Client: The target is DNA topoisomerase 1 from Thermoplasma acidophilum, possibly a single domain of it. The site spans helices, strands and adjoining loops, and the binder is an antibody Fv.

Target: FRIIIAEKADAGRRIAYFLSGGQVKSHRAKGTSYLEFEYNGSKTYLIPLSGHIVEADFESGYSDWNKIDLSDLIDARIVKNIKNKVAYQTLQAFRGKVEEIVIATDYDREGELIGVEALDIIKEGKEEIRRAKFSAL

Starting binder: VH: EVQLVQSGAEVKKPGATVKISCKVSGYTFTDYYIHWVQQAPGKGLEWMGRVDPESGETYYNQKFKDKATITADKSTDTAYMELSSLRSEDTAVYFCATEPWLRGYFDYWGQGTLVTVSS VL: DIQMTQSPSSVSASVGDRVTITCKASQDISSWVAWYQQKPGKAPKLLIYAASSLQSGVPSRFSGSGSGTDFTLTISSLQPEDFATYYCQQANSWTFGGGTKVEIK

Structure prediction before any mutation:
Amino acid sequence: FRIIIAEKADAGRRIAYFLSGGQVKSHRAKGTSYLEFEYNGSKTYLIPLSGHIVEADFESGYSDWNKIDLSDLIDARIVKNIKNKVAYQTLQAFRGKVEEIVIATDYDREGELIGVEALDIIKEGKEEIRRAKFSAL
Amino acid sequence: EVQLVQSGAEVKKPGATVKISCKVSGYTFTDYYIHWVQQAPGKGLEWMGRVDPESGETYYNQKFKDKATITADKSTDTAYMELSSLRSEDTAVYFCATEPWLRGYFDYWGQGTLVTVSS
Amino acid sequence: DIQMTQSPSSVSASVGDRVTITCKASQDISSWVAWYQQKPGKAPKLLIYAASSLQSGVPSRFSGSGSGTDFTLTISSLQPEDFATYYCQQANSWTFGGGTKVEIK
Repeated sequence: FRIIIAEKADAGRRIAYFLSGGQVKSHRAKGTSYLEFEYNGSKTYLIPLSGHIVEADFESGYSDWNKIDLSDLIDARIVKNIKNKVAYQTLQAFRGKVEEIVIATDYDREGELIGVEALDIIKEGKEEIRRAKFSAL
Repeated sequence: EVQLVQSGAEVKKPGATVKISCKVSGYTFTDYYIHWVQQAPGKGLEWMGRVDPESGETYYNQKFKDKATITADKSTDTAYMELSSLRSEDTAVYFCATEPWLRGYFDYWGQGTLVTVSS
Repeated sequence: DIQMTQSPSSVSASVGDRVTITCKASQDISSWVAWYQQKPGKAPKLLIYAASSLQSGVPSRFSGSGSGTDFTLTISSLQPEDFATYYCQQANSWTFGGGTKVEIK
């Protein structure tokens, strides 16, 4: 089946209705939220995101700016913290189970970053990945 | 089976505040967005905003952003809209309506609440 | 913001007449239109969603058509209970048309 990653709930709704003609099931369950419909003979799930899923930070011990040498920052390990638990859990539930992932976030820097964050969580490397634009919906 | 029951009519002075309630029964409250719609006397319908009762997230028509505050209490299956700094042009019937989560259309409506603002 | 221009503003008709109401969107909204009926002193009632899908319990004399910017609600044979005001609505950002009052001739 196919996964579509959308930015924001209303953009996701518009995409799902456009592709399905209004034949959409919504799922709101403990820690997950997604839409289900058929498109081109394939079961399709759409995951609407409300902003960034993760954020970058330094490991503990590098957050005390008063004691950090610049050479230490070069060696500091960057980690990612979960910012949106529902989005993360929803993407994790689909990890390794999809044939195609469609990134339908906005065509700007923020939308590209959100798309990459989602891919890092859901893909295992076997999936076909596509970038799509749904303007003027 | 599904019912939206709104609080009764209100008469207010200019500058006052009113809070309208919309109690929902016959379905799972958090499966629906709750929208609010204004109808001034002899006029058409105008969308004001909505709330997601699950998260509390709101989205407003910019015209009403500084007039209306929309909330939901999932412990009582009740949505609210508070109108502040009332003026005579806020005299209208106010409806609540349900949108099944992300469907986009309003399938059930409350009976309406008349708010009259007069000096 | 998406404008919905509804016409006519009123129509006088007799029982049995075919009534056609139009709505024009200021930009392409695909099939994302609903039609509502409102009787005096009552809440609106959903008739049509997704431009042409009939809501459960709505008589088959009501039909909707259109895509893109131009949408039509048709009542094929007007009945006494159909005298009401009708509104279109675009479901992208929920702007209503101005309404069409259907009156007895």

Consultant: All structures and binding effects here are computed predictions, not measurements. Numbering is sequential along each chain, with binder residues marked heavy or light.

Client: What about serine in place of heavy Arg103 and tyrosine in place of light Trp94?

Consultant: The candidate scores as poorly as the start, which remains our reference, the design to beat. Neither docks convincingly.

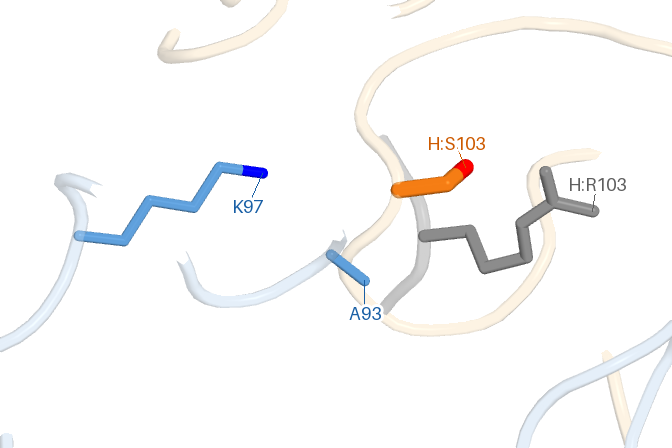
Serine for heavy Arg103 (old binder overlaid) with target Ala93 and Lys97; old side chains are gray, new orange, target residues blue. In every panel, a dashed line is a polar contact in that particular model; the description keeps to bonds found in a majority of the models.

Client: And tryptophan in place of heavy Tyr59, again with light Tyr94?

Consultant: It ties with the start and is set aside, its placement still uncertain.

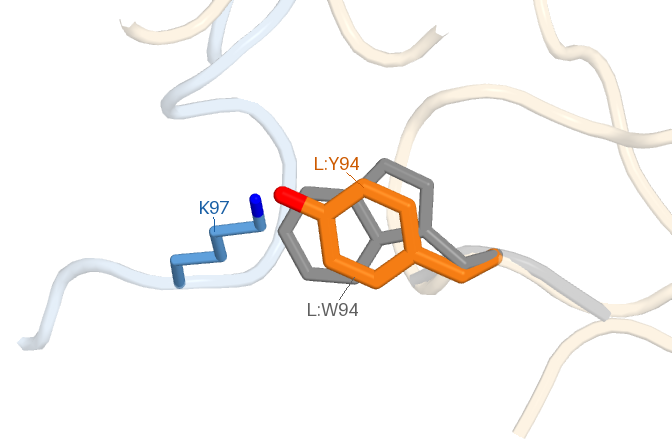
Tyrosine for light Trp94 (old binder overlaid), with target Lys97.

Client: Tyrosine in place of heavy Arg103 and light Trp94, plus aspartate in place of light Asn92?

Consultant: Level again, with no reliable contacts to interpret. Nothing is kept.

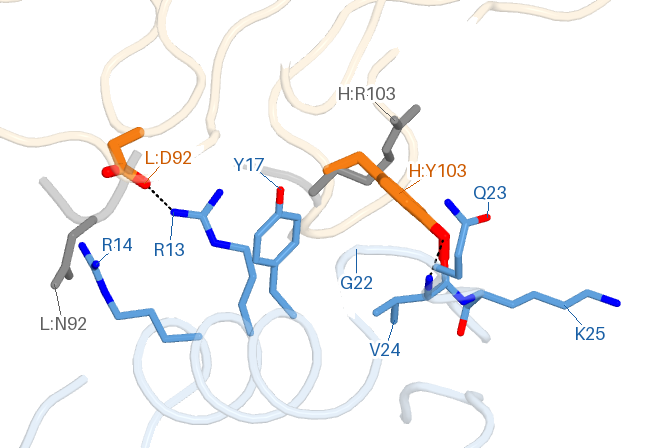
Tyrosine for heavy Arg103 and aspartate for light Asn92, with target Arg13, Arg14 and Tyr17.

Client: Tyrosine in place of both heavy Glu54 and light Trp94?

Consultant: This scores above the start and becomes the reference. The pose remains too uncertain for contacts to explain why.

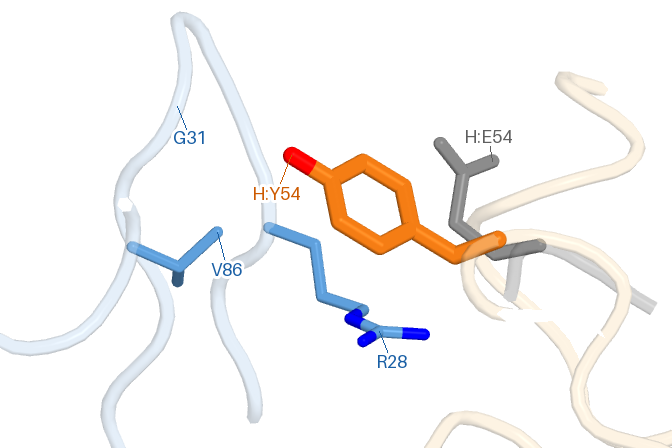
Tyrosine for heavy Glu54, with target Arg28 and Val86.

Client: What of glutamate in place of heavy Tyr54, alanine in place of heavy Asn61 and glutamine in place of heavy Lys65?

Consultant: That comes out behind in the prediction and is dropped. No dependable pose separates the reversal from the framework substitutions.

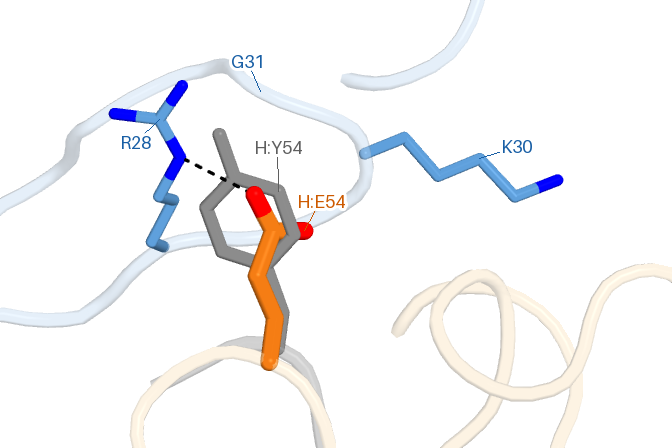
Glutamate for heavy Tyr54 (old binder overlaid), with target Arg28 and Lys30.

Client: The same glutamate, with methionine in place of heavy Leu102?

Consultant: Inferior by the score, and again uncertainly placed. Both setbacks remove heavy Tyr54, suggesting that it helps, and the reference keeps it.

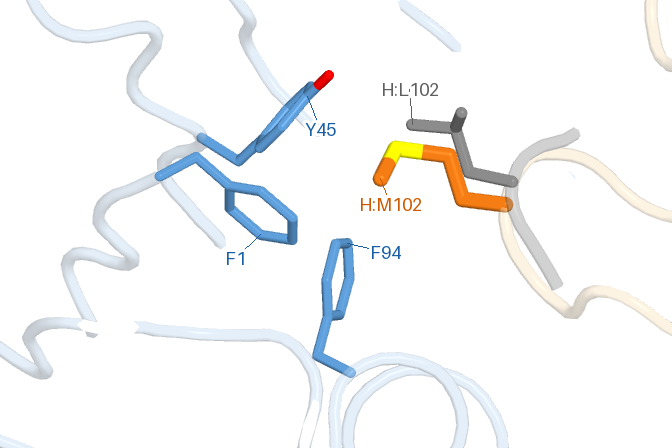
Methionine for heavy Leu102 (old binder overlaid), with target Tyr45 and Phe94.

Client: How about tyrosine in place of light Ser30 and light Asn92, with serine in place of light Ala91?

Consultant: It comes out ahead, and all three carry forward. A credible pose emerges: light Tyr30 rests on target Phe18, light Tyr92 lies against target Arg14, and the backbones of light Ser91 and Tyr92 hydrogen-bond to target Arg13. Broad rings plausibly cover this helix better than small polar groups, though no substitution is isolated.

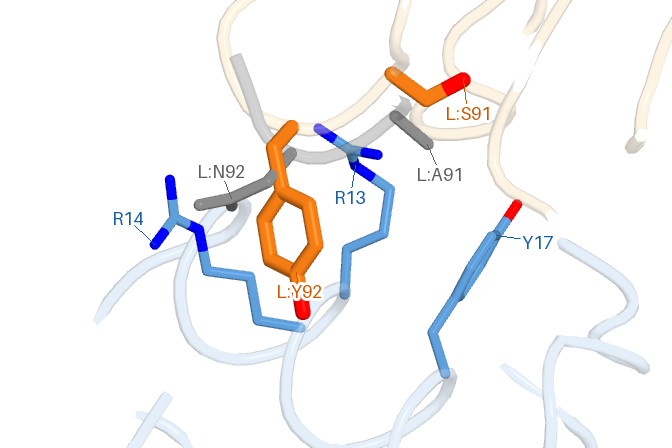
Tyrosine for light Asn92 and serine for light Ala91, with target Arg13 and Arg14.

Client: Suppose aspartate, arginine and glutamine go in place of heavy Ser55, Thr98 and Arg103 respectively, and arginine and aspartate in place of light Tyr30 and Tyr92?

Consultant: The candidate is superior by the score and takes over as reference. Light Asp92 keeps the backbone bond and trades packing on target Arg14 for a salt bridge, a charge match that may explain the gain. Light Arg30 meets target Gly21 instead of Phe18. Heavy Gln103 still bonds to target Ser26, though no longer to its backbone. Heavy positions 55 and 98 make no lasting contact either way.

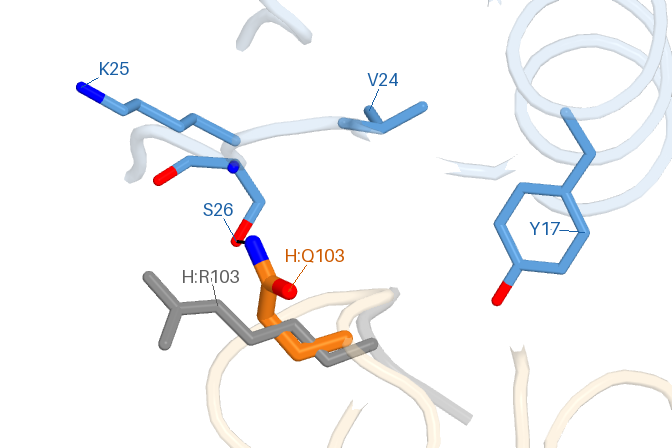
Glutamine for heavy Arg103, with target Tyr17 and Ser26.

Client: Phenylalanine in place of heavy Leu102, arginine in place of heavy Gln103 and tyrosine in place of light Trp32?

Consultant: That scores far below the reference and is discarded, its pose now unreliable. Heavy Leu102 fits against target Ala9, Arg13 and Leu35, where a rigid ring may be too bulky. However, the other replaced residues also touch the target, so the cause is uncertain.

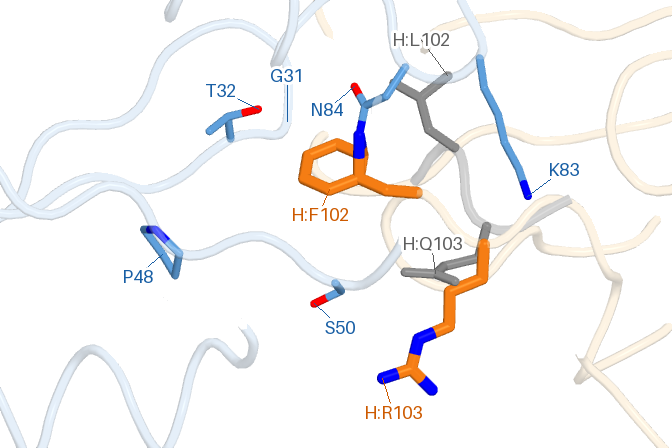
Phenylalanine for heavy Leu102 and arginine for heavy Gln103 (old binder overlaid), with target Pro48 and Ser50.

Client: Aspartate in place of heavy Thr30, tyrosine in place of heavy Glu57 and threonine in place of light Trp32?

Consultant: It falls far behind, without a trustworthy pose, so the reference stands. There, light Trp32 covers target Arg13, Tyr17 and Gly22, a surface threonine is probably too small to span. The backbone bond from heavy Thr30 to target Arg28 may also matter; heavy Glu57 has no steady partner.

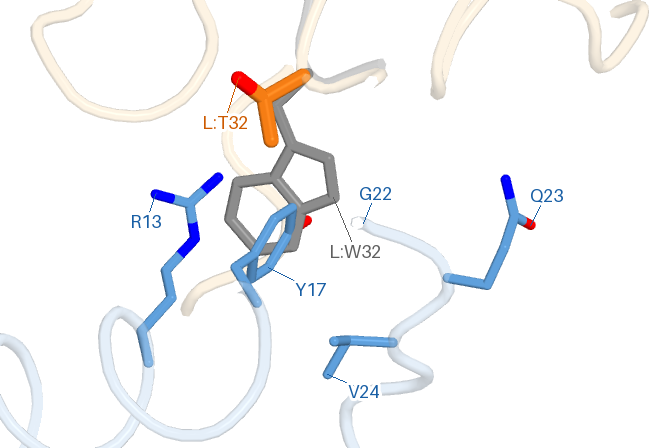
Threonine for light Trp32, with target Arg13, Tyr17 and Gly22.

Client: Lysine in place of heavy Arg50, leucine in place of heavy Gln103 and tryptophan in place of light Tyr94?

Consultant: Probably inferior by the score, and not kept. Heavy Lys50 loses the salt bridge to target Asp10, and light Trp94 the hydrogen bond to target Arg13. Heavy Leu103 gives up bonding to target Ser26, gaining packing on target Val24 and a backbone bond to target Tyr17. Heavy Glu99 also loses its bridge to target Arg13. New contacts around target Lys30 apparently fail to compensate.

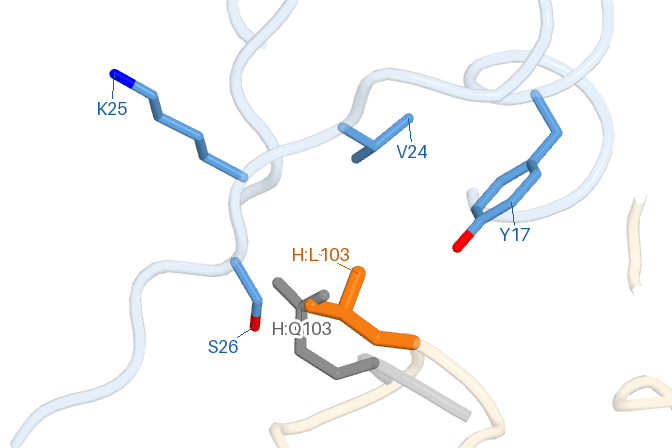
Leucine for heavy Gln103, with target Tyr17, Val24 and Ser26.

Client: What about arginine in place of heavy Tyr59 and Gln103, with tyrosine in place of light Trp32?

Consultant: Roughly level, leaving the reference unchanged. Heavy Arg59 turns a glancing contact with target Asp10 into a salt bridge, perhaps offset by repulsion from target Arg13 and Arg14. Heavy Arg103 regains the backbone of target Ser26, while light Tyr32 loses target Gly22. Since these last two substitutions are tolerated here, heavy Phe102 looks the likelier cause of the earlier drop.

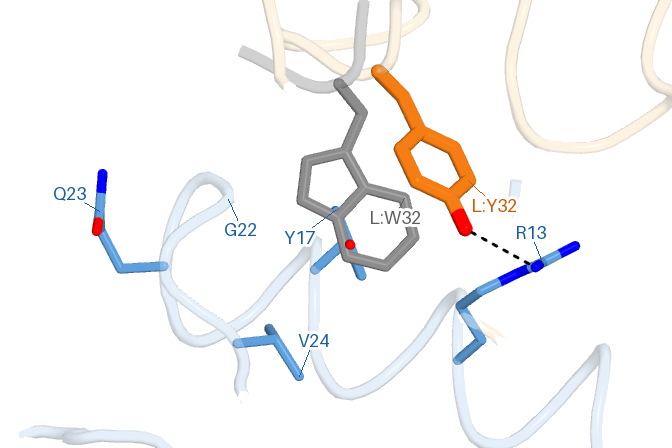
Tyrosine for light Trp32, with target Arg13 and Tyr17.

Client: Arginine in place of heavy Gln103, with glutamate in place of light Asp92?

Consultant: This scores below the reference and is dropped. The pose becomes doubtful, including the bridge to target Arg14. Glutamate keeps the charge, so its extra length may be the difficulty.

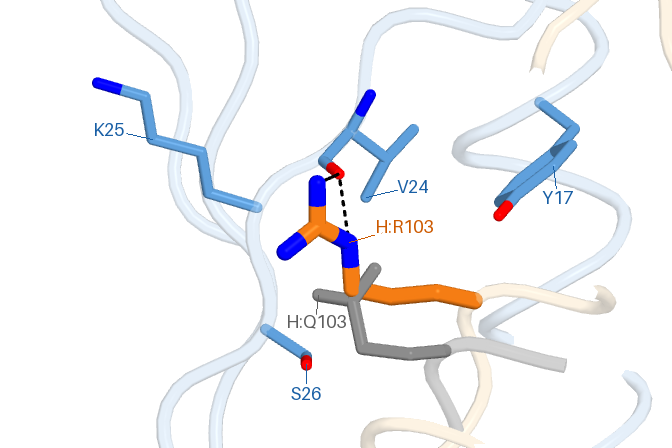
Arginine for heavy Gln103, with target Tyr17 and Ser26.

Client: Arginine in place of heavy Tyr59 and Gln103, and tyrosine in place of light Arg30 and Trp32?

Consultant: It comes out ahead in the prediction, and all four are kept. Only light Tyr30 distinguishes it from the roughly level candidate, so that residue earns credit in this setting. Where arginine meets only target Gly21, the ring also covers target Tyr17 and Gly22, plausibly because glycines leave backbone exposed for packing. Light Tyr32 now bonds to the backbone of target Gly22. Target Arg13 gains a bridge to light Asp92 but loses heavy Glu99 and light Tyr94.

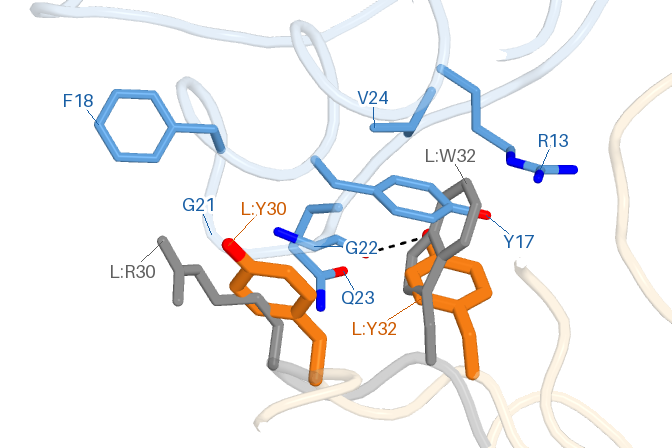
Tyrosine for light Trp32 and Arg30, with target Tyr17, Gly21 and Gly22.

Client: Asparagine in place of light Ser31, alone?

Consultant: The score is essentially unchanged, and the reference stays. Unlike serine, asparagine reaches target Gly22 and bonds to its backbone. But light Tyr30 loses that glycine and light Ser91 loses its bond to target Arg13, so the changes may cancel.

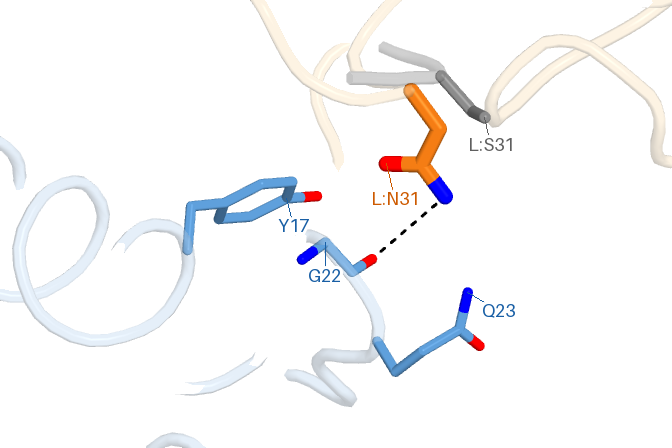
Asparagine for light Ser31, with target Gly22.

Client: That asparagine again, with tryptophan in place of heavy Tyr33 and serine in place of heavy Asp55?

Consultant: The candidate comes out behind and is not adopted. Heavy Trp33 presses on target Ala9, which tyrosine only grazes, but heavy Trp101 loses packing on target Ser26 and Leu35. The larger ring may disturb it. The other substituted residues make little or no contact.

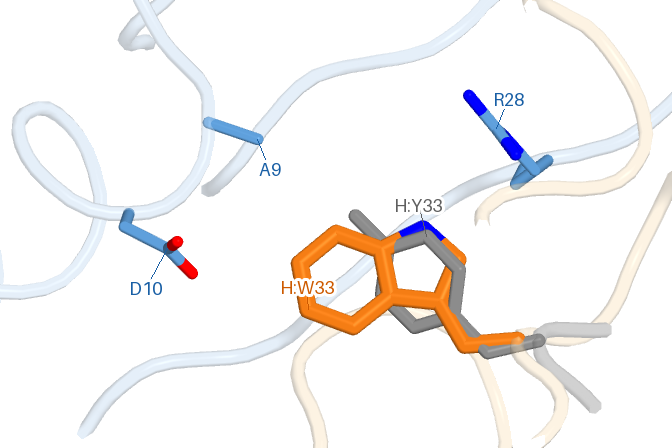
Tryptophan for heavy Tyr33, with target Ala9, Asp10 and Arg28.

Client: Serine and histidine in place of heavy Asp55 and Tyr108, with asparagine, tyrosine and aspartate in place of light Ser31, Asp92 and Ser93?

Consultant: It scores slightly above the reference and replaces it. Light Tyr92 surrenders aspartate's bonds to target Arg13 and Arg14 but lies against target Arg14 and Tyr17. Light Asp93, at a previously idle position, takes over the bridge to target Arg14, while heavy Glu99 and light Tyr32 engage target Arg13. Adding a ring while preserving charge pairing may explain the small gain. Light Asn31 only brushes the target, and neither heavy substitution makes steady contact.

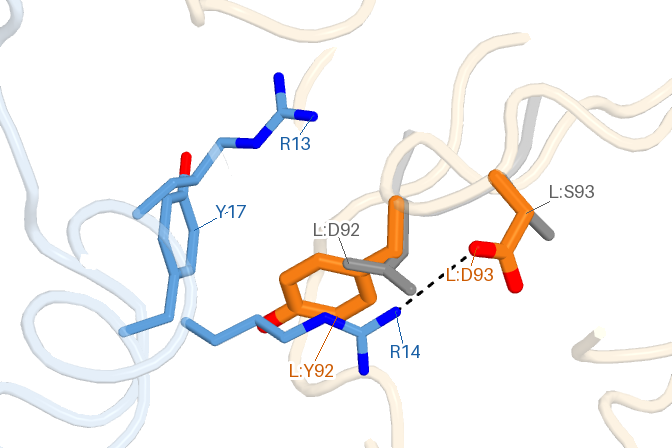
Tyrosine for light Asp92 and aspartate for light Ser93, with target Arg13, Arg14 and Tyr17.

Client: Isoleucine in place of heavy Tyr54, glutamate in place of heavy Trp101 and tryptophan in place of light Tyr30?

Consultant: Far inferior by the score, with no convincing pose; the reference holds. Heavy Trp101 normally nestles among target residues 26 to 28, 33 to 35 and Pro48, and a smaller, charged glutamate probably cannot fill that space. Disturbing heavy Tyr54 on target Val86, or light Tyr30 around target Tyr17, could contribute too.

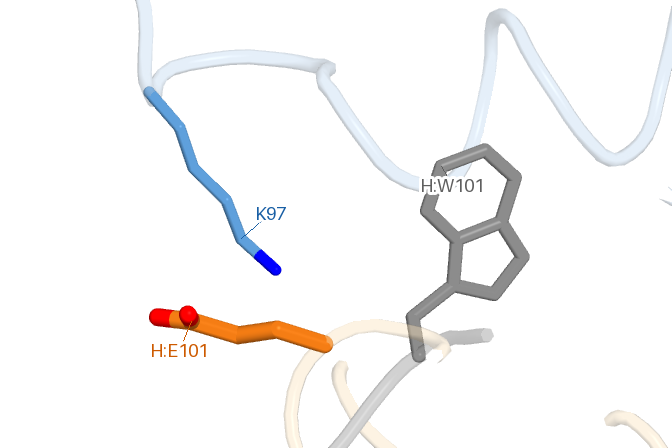
Glutamate for heavy Trp101 (old binder overlaid), with target Lys97.

Client: Which design is best overall?

Consultant: The reference carrying light Tyr92 and Asp93. It scores far above the start, with moderate confidence in its predicted interface.

Final binder: VH: EVQLVQSGAEVKKPGATVKISCKVSGYTFTDYYIHWVQQAPGKGLEWMGRVDPYSGETRYNQKFKDKATITADKSTDTAYMELSSLRSEDTAVYFCAREPWLRGYFDHWGQGTLVTVSS VL: DIQMTQSPSSVSASVGDRVTITCKASQDIYNYVAWYQQKPGKAPKLLIYAASSLQSGVPSRFSGSGSGTDFTLTISSLQPEDFATYYCQQSYDYTFGGGTKVEIK

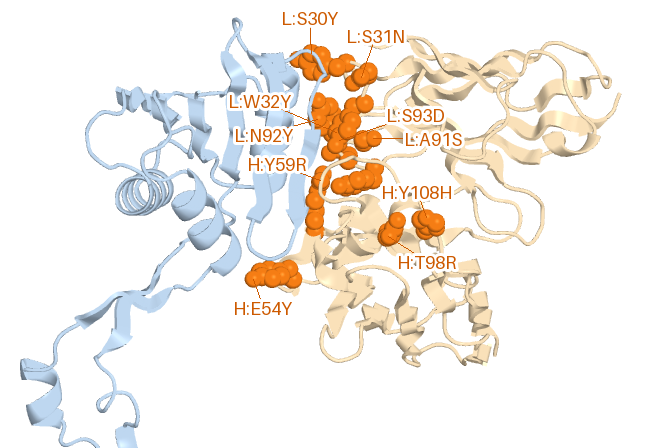
The final complex, target pale blue and binder pale orange, with side chains differing from the start as orange spheres.

Client: What does this target want from a binder?

Consultant: The predictions favor a large aromatic, heavy Trp101, against the strands, with compact heavy Leu102 beside it and a hydrogen-bonding arginine or glutamine at heavy 103 for target Ser26. They favor tyrosines at light 30, 32 and 92 around target Tyr17, at heavy 54 against target Val86, and at light 94 for target Arg13. Charges pair up: heavy Arg50 and Arg59 with target Asp10, heavy Glu99 with target Arg13, light Asp93 with target Arg14, and heavy Asp52 with target Arg28.

They argue against glutamate at heavy 54, heavy 101 or light 92, extra bulk at heavy 33 or 102, and a small residue at light 32. Each warning is an inference from substitutions made in groups.